# Substitutions in a minibinder against outer membrane protein W

The target was outer membrane protein W from Gammaproteobacteria.

Target sequence: MLKNNTQLGLTFGYMVTDNIGVELLAATPFRHKVTLAGQDIATVHQLPPTLMAQYYFGDKQDKLRPYLGVGVNYTTFFDEKFNDYGKSAGLSNLDLKDSWGVAAQAGMDYNLDEHWMLNMSVWWMNIETKTRFDVAGGPSQSIDTRLDPFVFMFGAGYRF

Starting binder: QEFRFHPAPYFVGPEKAVLKFIKRFFAKLIKAAKENGDGEITFEEAMEIFEEVEEEIEAEEAAQ

The two are predicted to dock like this:
Amino acid sequence: MLKNNTQLGLTFGYMVTDNIGVELLAATPFRHKVTLAGQDIATVHQLPPTLMAQYYFGDKQDKLRPYLGVGVNYTTFFDEKFNDYGKSAGLSNLDLKDSWGVAAQAGMDYNLDEHWMLNMSVWWMNIETKTRFDVAGGPSQSIDTRLDPFVFMFGAGYRF
Amino acid sequence: QEFRFHPAPYFVGPEKAVLKFIKRFFAKLIKAAKENGDGEITFEEAMEIFEEVEEEIEAEEAAQ
Repeated sequence: MLKNNTQLGLTFGYMVTDNIGVELLAATPFRHKVTLAGQDIATVHQLPPTLMAQYYFGDKQDKLRPYLGVGVNYTTFFDEKFNDYGKSAGLSNLDLKDSWGVAAQAGMDYNLDEHWMLNMSVWWMNIETKTRFDVAGGPSQSIDTRLDPFVFMFGAGYRF
Repeated sequence: QEFRFHPAPYFVGPEKAVLKFIKRFFAKLIKAAKENGDGEITFEEAMEIFEEVEEEIEAEEAAQ
């Protein structure tokens, strides 16, 4: 189970046309617990920059503008560490491989005025990696690991 | 214009946790809007509810 479920996110967007936009999710590390047989054994931090292409429904003057998006996620991992339980089981040298995957989102802008808006969005990211580690007295191991997190964002945005 | 900048908190996790967050967040927003009498919510109220829901879910998971 994820322990740190809220992070500060930062996105940059650009409207290519009145209905088509792009959005970059940047500088938002996720922290994950890794479990084996229902027991926490490690923690991992990840940085998942994600680039989206979006279709905004309605007109640019509408108060409420829902949108859907698809894109590409690249995830790199760092600070991989086994906890005391994992270490007591003889596990060491945790490493997760970088991941490329698809992403999807649905969201909406609620325009407050010409510049300010409220935004909410749900994202899904396909993140699959290989988890590598050593076992005391045995060979190095590699396990395919599927993370596939969901994200809910809510906050204010500004349009230049 | 064409550029957007959006610094915001986000809640991340497996599908079930995020769905629980969303349902509770909106239930509390609707309740607060009814209590305000005009069906409106300030941004500050919305962010307070976001933090409240996060804290509740975190406490429930710690108790399991």

All structures and changes in binding described here were computed, not measured.

## P14Q

Binding-wise, the P14Q mutant was predicted to be severely impaired, and the substitution was dropped. P14, in the loop between the binder's strand and first helix, had only grazed target F150. The mutant could not be placed reliably on the target. So slight a contact hardly explains this; proline's rigidity may have set the turn.

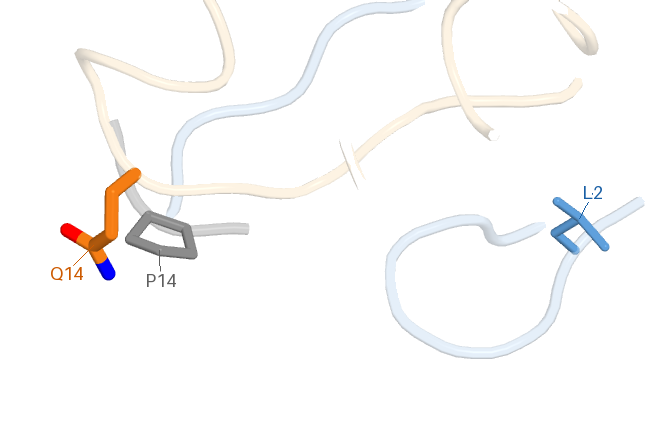
P14Q near target L2, with the old side chain gray, the new one orange and target residues blue. Dashes in these pictures mark polar contacts in a single prediction; the text follows the consensus of the predictions, so the two can differ.

## F11L

The binder bearing F11L fell far short of the running best in predicted binding and was discarded. On the binder's strand, F11 had rested against target N5 and made a backbone hydrogen bond to target F152. No trustworthy arrangement emerged with leucine. It could in principle make the same bond, so the ring's size or shape probably mattered.

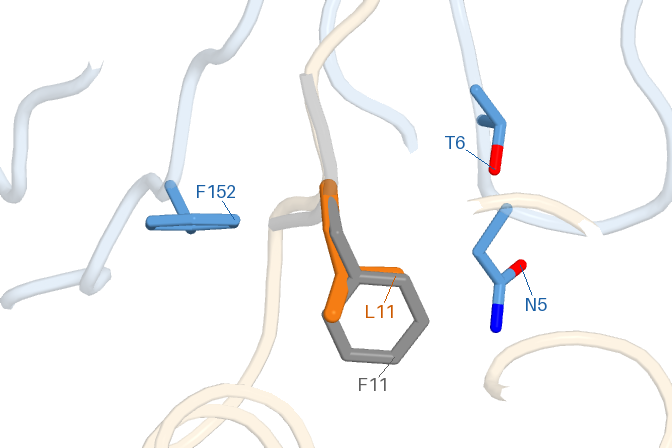
F11L with target N5, T6 and F152.

## P7I

With P7I, the complex was predicted to form more readily, and this mutant became the running best. Isoleucine kept this strand position's contact with target L10 and added a backbone hydrogen bond to target A156. Unlike proline, it has an amide hydrogen to donate and favors strands, which plausibly improved pairing. Elsewhere, binder E2 gained a salt bridge to target R159, while binder F11 and V12 lost interactions with target N5.

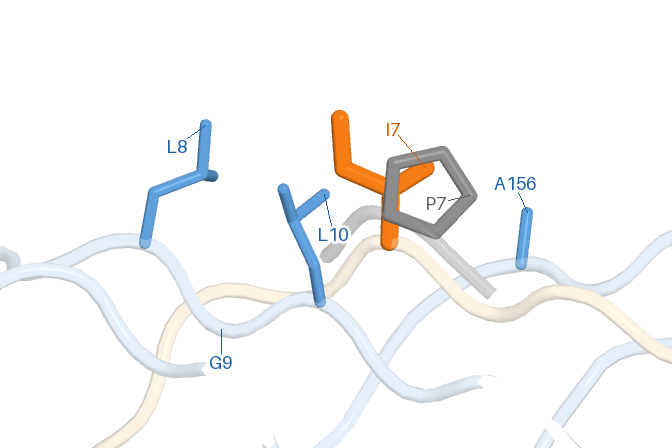
P7I with target L8, G9, L10 and A156.

## F50V

F50V sharply loosened the binder's predicted hold and was rejected. From the second helix, F50 had covered target F152 and F154, whereas valine reached only F154. The shorter side chain probably left a gap over this aromatic patch, which a restored backbone bond between binder V12 and target N5 did not offset.

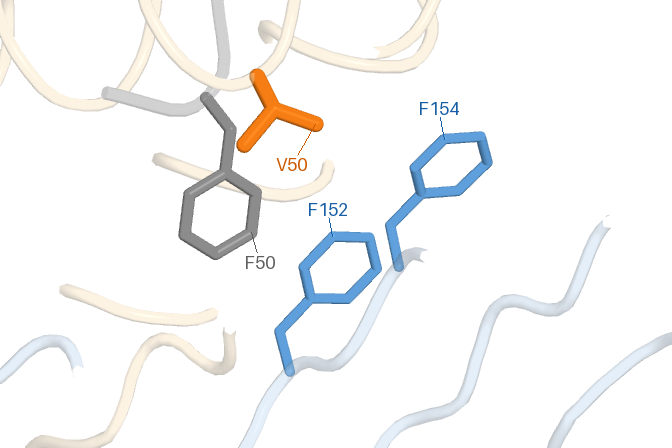
F50V with target F152 and F154.

## Q1Y

The Q1Y mutant's predicted binding was impaired, so glutamine stayed. Both residues lay against target Y14 at the binder's N-terminus, and the contacts did not explain the decline.

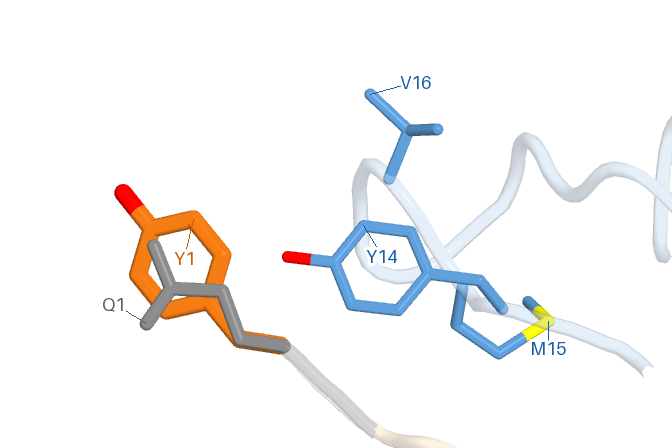
Q1Y with target Y14, M15 and V16.

## E54K

The binder bearing E54K outperformed the running best in the prediction and replaced it. E54, on the second helix, had by then only brushed target N5. Lysine formed a hydrogen bond to target Q7, suggesting that a long donor suited this polar stretch. Binder Q1 also traded its contact with target Y14 for a backbone bond to target M15.

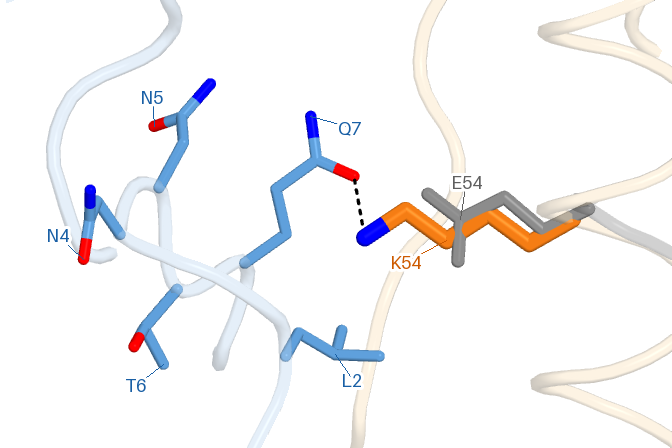
E54K with target L2, N4, N5, T6 and Q7.

## R4N

With R4N, the complex was expected to form about as readily, and the running best stood. On the strand, R4 had made a salt bridge to target D109 and a hydrogen bond to target Y56, but sat near the like-charged target R159. Asparagine lost both bonds while keeping the backbone bond to target G13. Relief from repulsion may have balanced the loss.

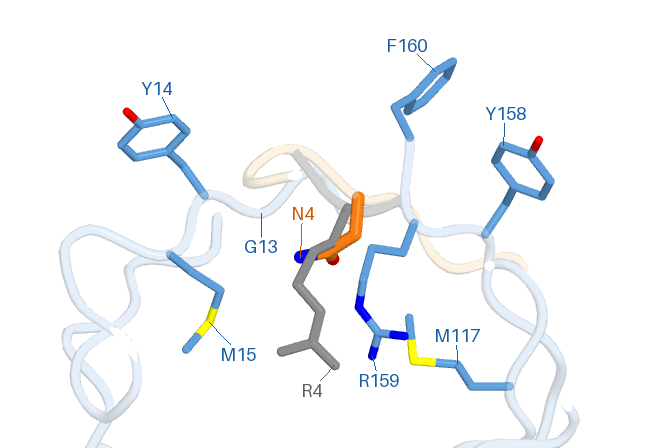
R4N with target G13, Y14, M15, M117 and Y158 to F160.

## P9A

With P9A present, the predicted hold tightened, making this mutant the running best. Proline and alanine both made a backbone hydrogen bond to target F154. Next door, binder Y10 gained contact with target T28 and M153, but lost contact with target A27 and its backbone bond to target Q7. Removing another proline may have let the strand settle more comfortably, though the contacts gave no clear answer.

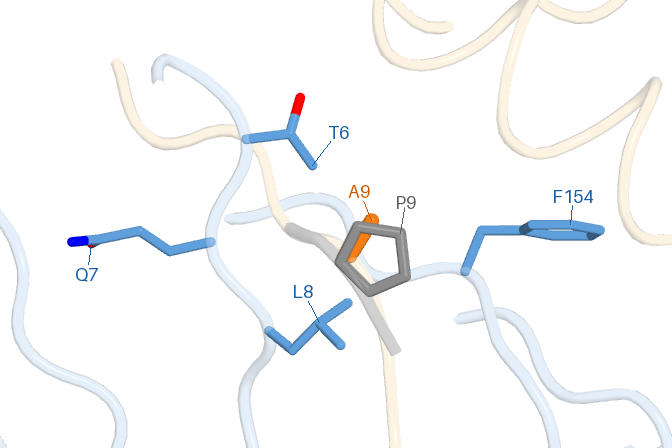
P9A with target T6, Q7, L8 and F154.

## F43M

Binding-wise, the F43M mutant was predicted to be essentially unchanged, and it was not kept. F43, on the second helix, had pressed against target L118, G155 and A156; methionine only skimmed these and F154. Close aromatic packing seemed less important here than at position 50.

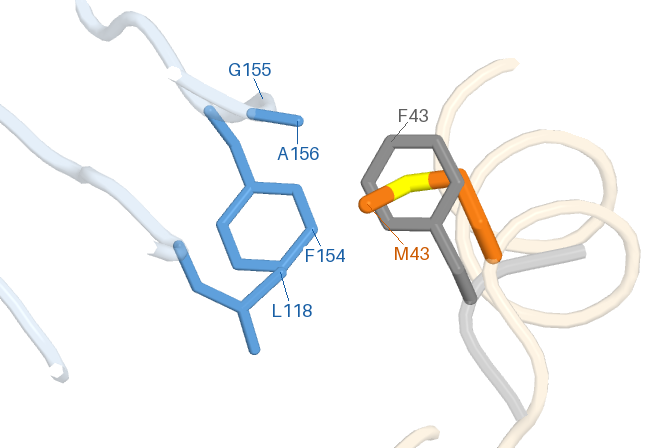
F43M with target L118, F154, G155 and A156.

## R4P

The binder bearing R4P was predicted to underperform the running best by a wide margin and was discarded. Proline retained contact and a backbone bond with target G13, but lost arginine's interactions with target M15, Y56, D109, M117 and R159. Since asparagine had shed the polar bonds without penalty, the likelier causes were proline's constrained backbone and missing amide hydrogen, or the wider loss of packing.

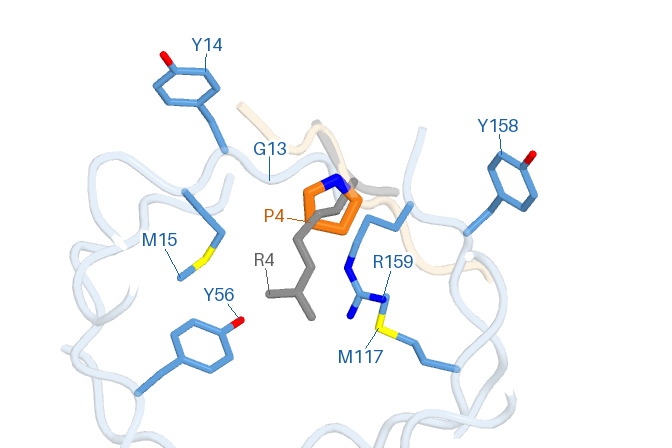
R4P with target G13, Y14, M15, Y56, M117, Y158 and R159.

## E15A

With E15A, the complex was predicted to form about as readily, so glutamate remained. Both residues touched target F150 from the first helix, suggesting that the carboxylate added little.

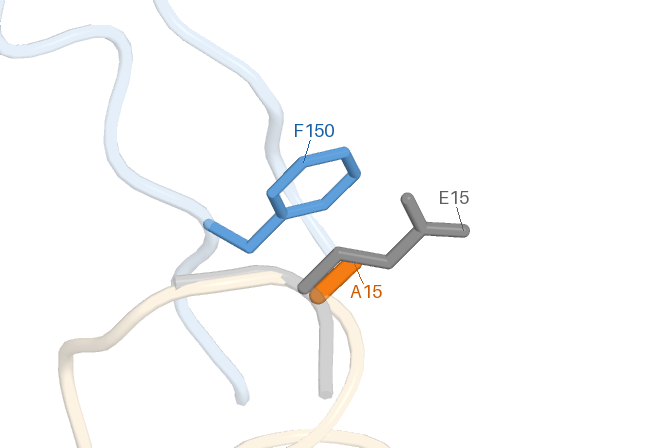
E15A with target F150.

## E51T

The predicted hold stayed about the same with E51T, which was not adopted. Threonine preserved glutamate's hydrogen bond from the second helix to target T6 and also nestled against that residue. A short, neutral polar group apparently sufficed.

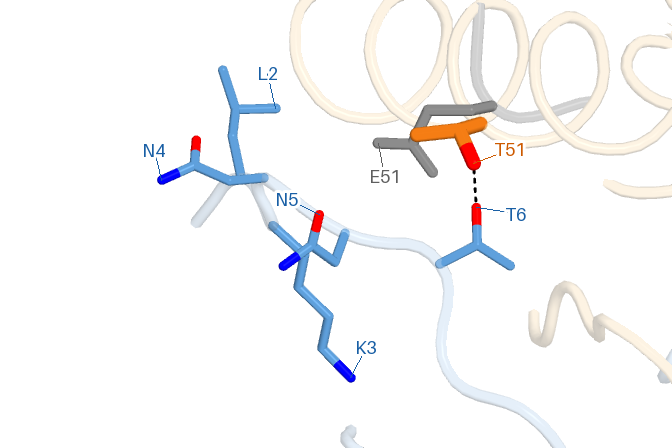
E51T with target L2 to T6.

## E2D

The E2D mutant's computed binding was about unchanged, and E2 stayed. At the start of the strand, the shorter aspartate kept the backbone bond to target M15 and touched target Y14, but lost the salt bridge to target R159. Binder R4 also lost its bridge to target D109 while gaining a hydrogen bond to target Q54. Neither charge pair appeared essential.

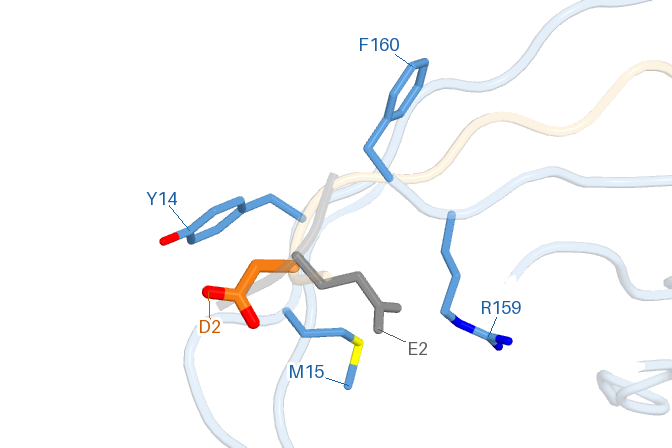
E2D with target Y14, M15, R159 and F160.

## E15W

The binder bearing E15W was predicted to perform like the running best and was set aside. Tryptophan met target F150, as glutamate and alanine had, so this position seemed indifferent to size and charge.

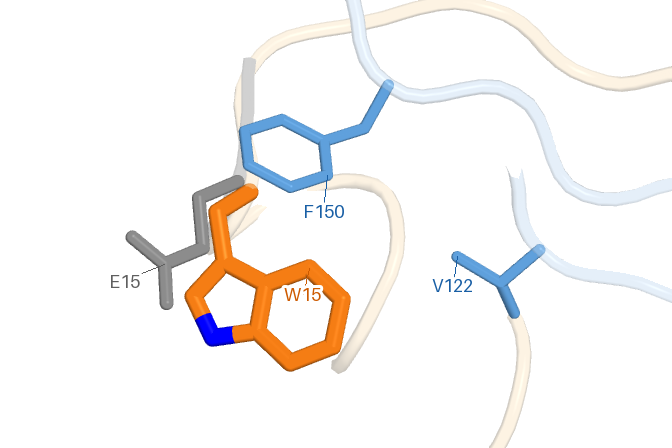
E15W with target V122 and F150.

## R4N with P9A present

When R4N was repeated on the newer running best, the complex was again expected to form about as readily, and arginine was retained. Asparagine kept the backbone bond to target G13 and contact with target R159, but gave up target M15, Y56, D109 and M117. This pointed to the backbone, more than lost packing, as proline's problem here.

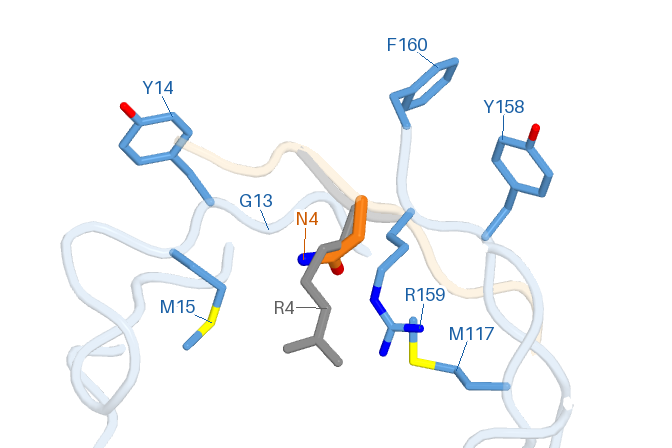
R4N with target G13, Y14, M15, M117 and Y158 to F160.

## F5I

With F5I, the binder's predicted hold was roughly maintained, and the substitution was not kept. Isoleucine lost side-chain contact with target Y158 but kept the backbone bond to it, and still met target F12 and F160. A hydrophobic strand-former seemed adequate among these rings.

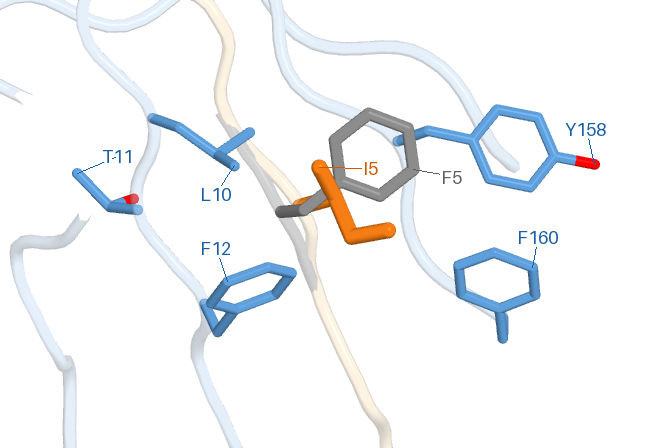
F5I with target L10, T11, F12, Y158 and F160.

## E51D

Binding-wise, the E51D mutant was predicted to be about unchanged, leaving the running best in place. Like threonine, aspartate kept the hydrogen bond to target T6 and lay against it, again suggesting that glutamate's length was unnecessary.

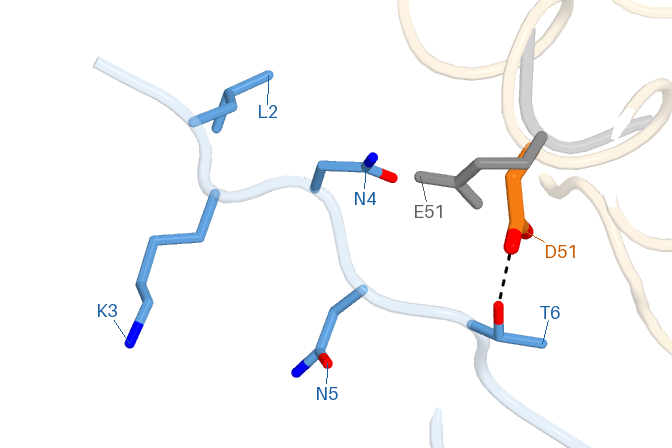
E51D with target L2 to T6.

## The resulting design

The best design carried P7I, P9A and E54K. It was predicted to bind far better than the starting binder, with a confidently modelled interface. K54 no longer showed its bond to target Q7, so that explanation remained tentative.

Final binder: QEFRFHIAAYFVGPEKAVLKFIKRFFAKLIKAAKENGDGEITFEEAMEIFEEVKEEIEAEEAAQ

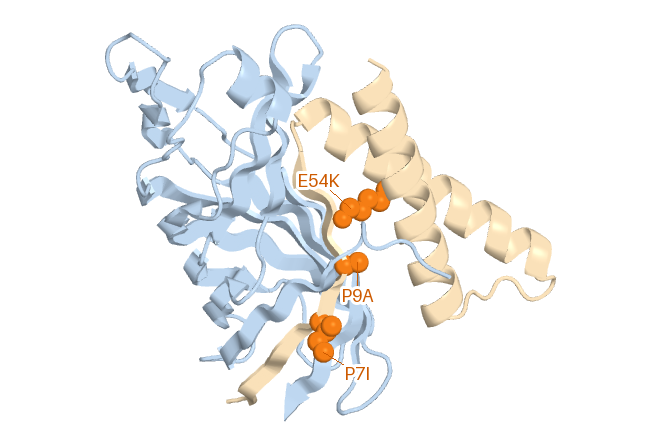
The final complex, with the target pale blue, the binder pale orange and the substituted side chains as orange spheres.

## What the predictions favor

The predictions favored a binder strand, residues 2 to 13, hydrogen-bonded between target G9 to M15 on one side and target F150 to F160 on the other. Along it, they preferred isoleucine at 7 and alanine at 9 to proline, and strongly disfavored proline at 4. In the following loop, however, proline at 14 was much preferred to glutamine.

Hydrophobic side chains supplied most of the remaining interface. Binder F3 and F5 met the target's aromatic F12, Y14, Y158 and F160, while binder Y10 and V12 lay by target F30. From the helices, binder V18, F21, I22, F25, F26, A46, M47 and F50 covered target F150, F152 and F154. Most of these were never varied, but the large rings at 11 and 50 were strongly favored over leucine and valine respectively. Position 5 accepted isoleucine, and 43 accepted methionine.

At the polar margins, the predictions favored lysine over glutamate at 54, glutamine over tyrosine at 1, and any of the tested hydrogen-bonding residues at 51. Position 15 tolerated very different side chains, and the salt bridges at 2 and 4 appeared dispensable. The changes to avoid above all were putting proline into the paired strand, removing it from the loop, and shrinking F11 or F50.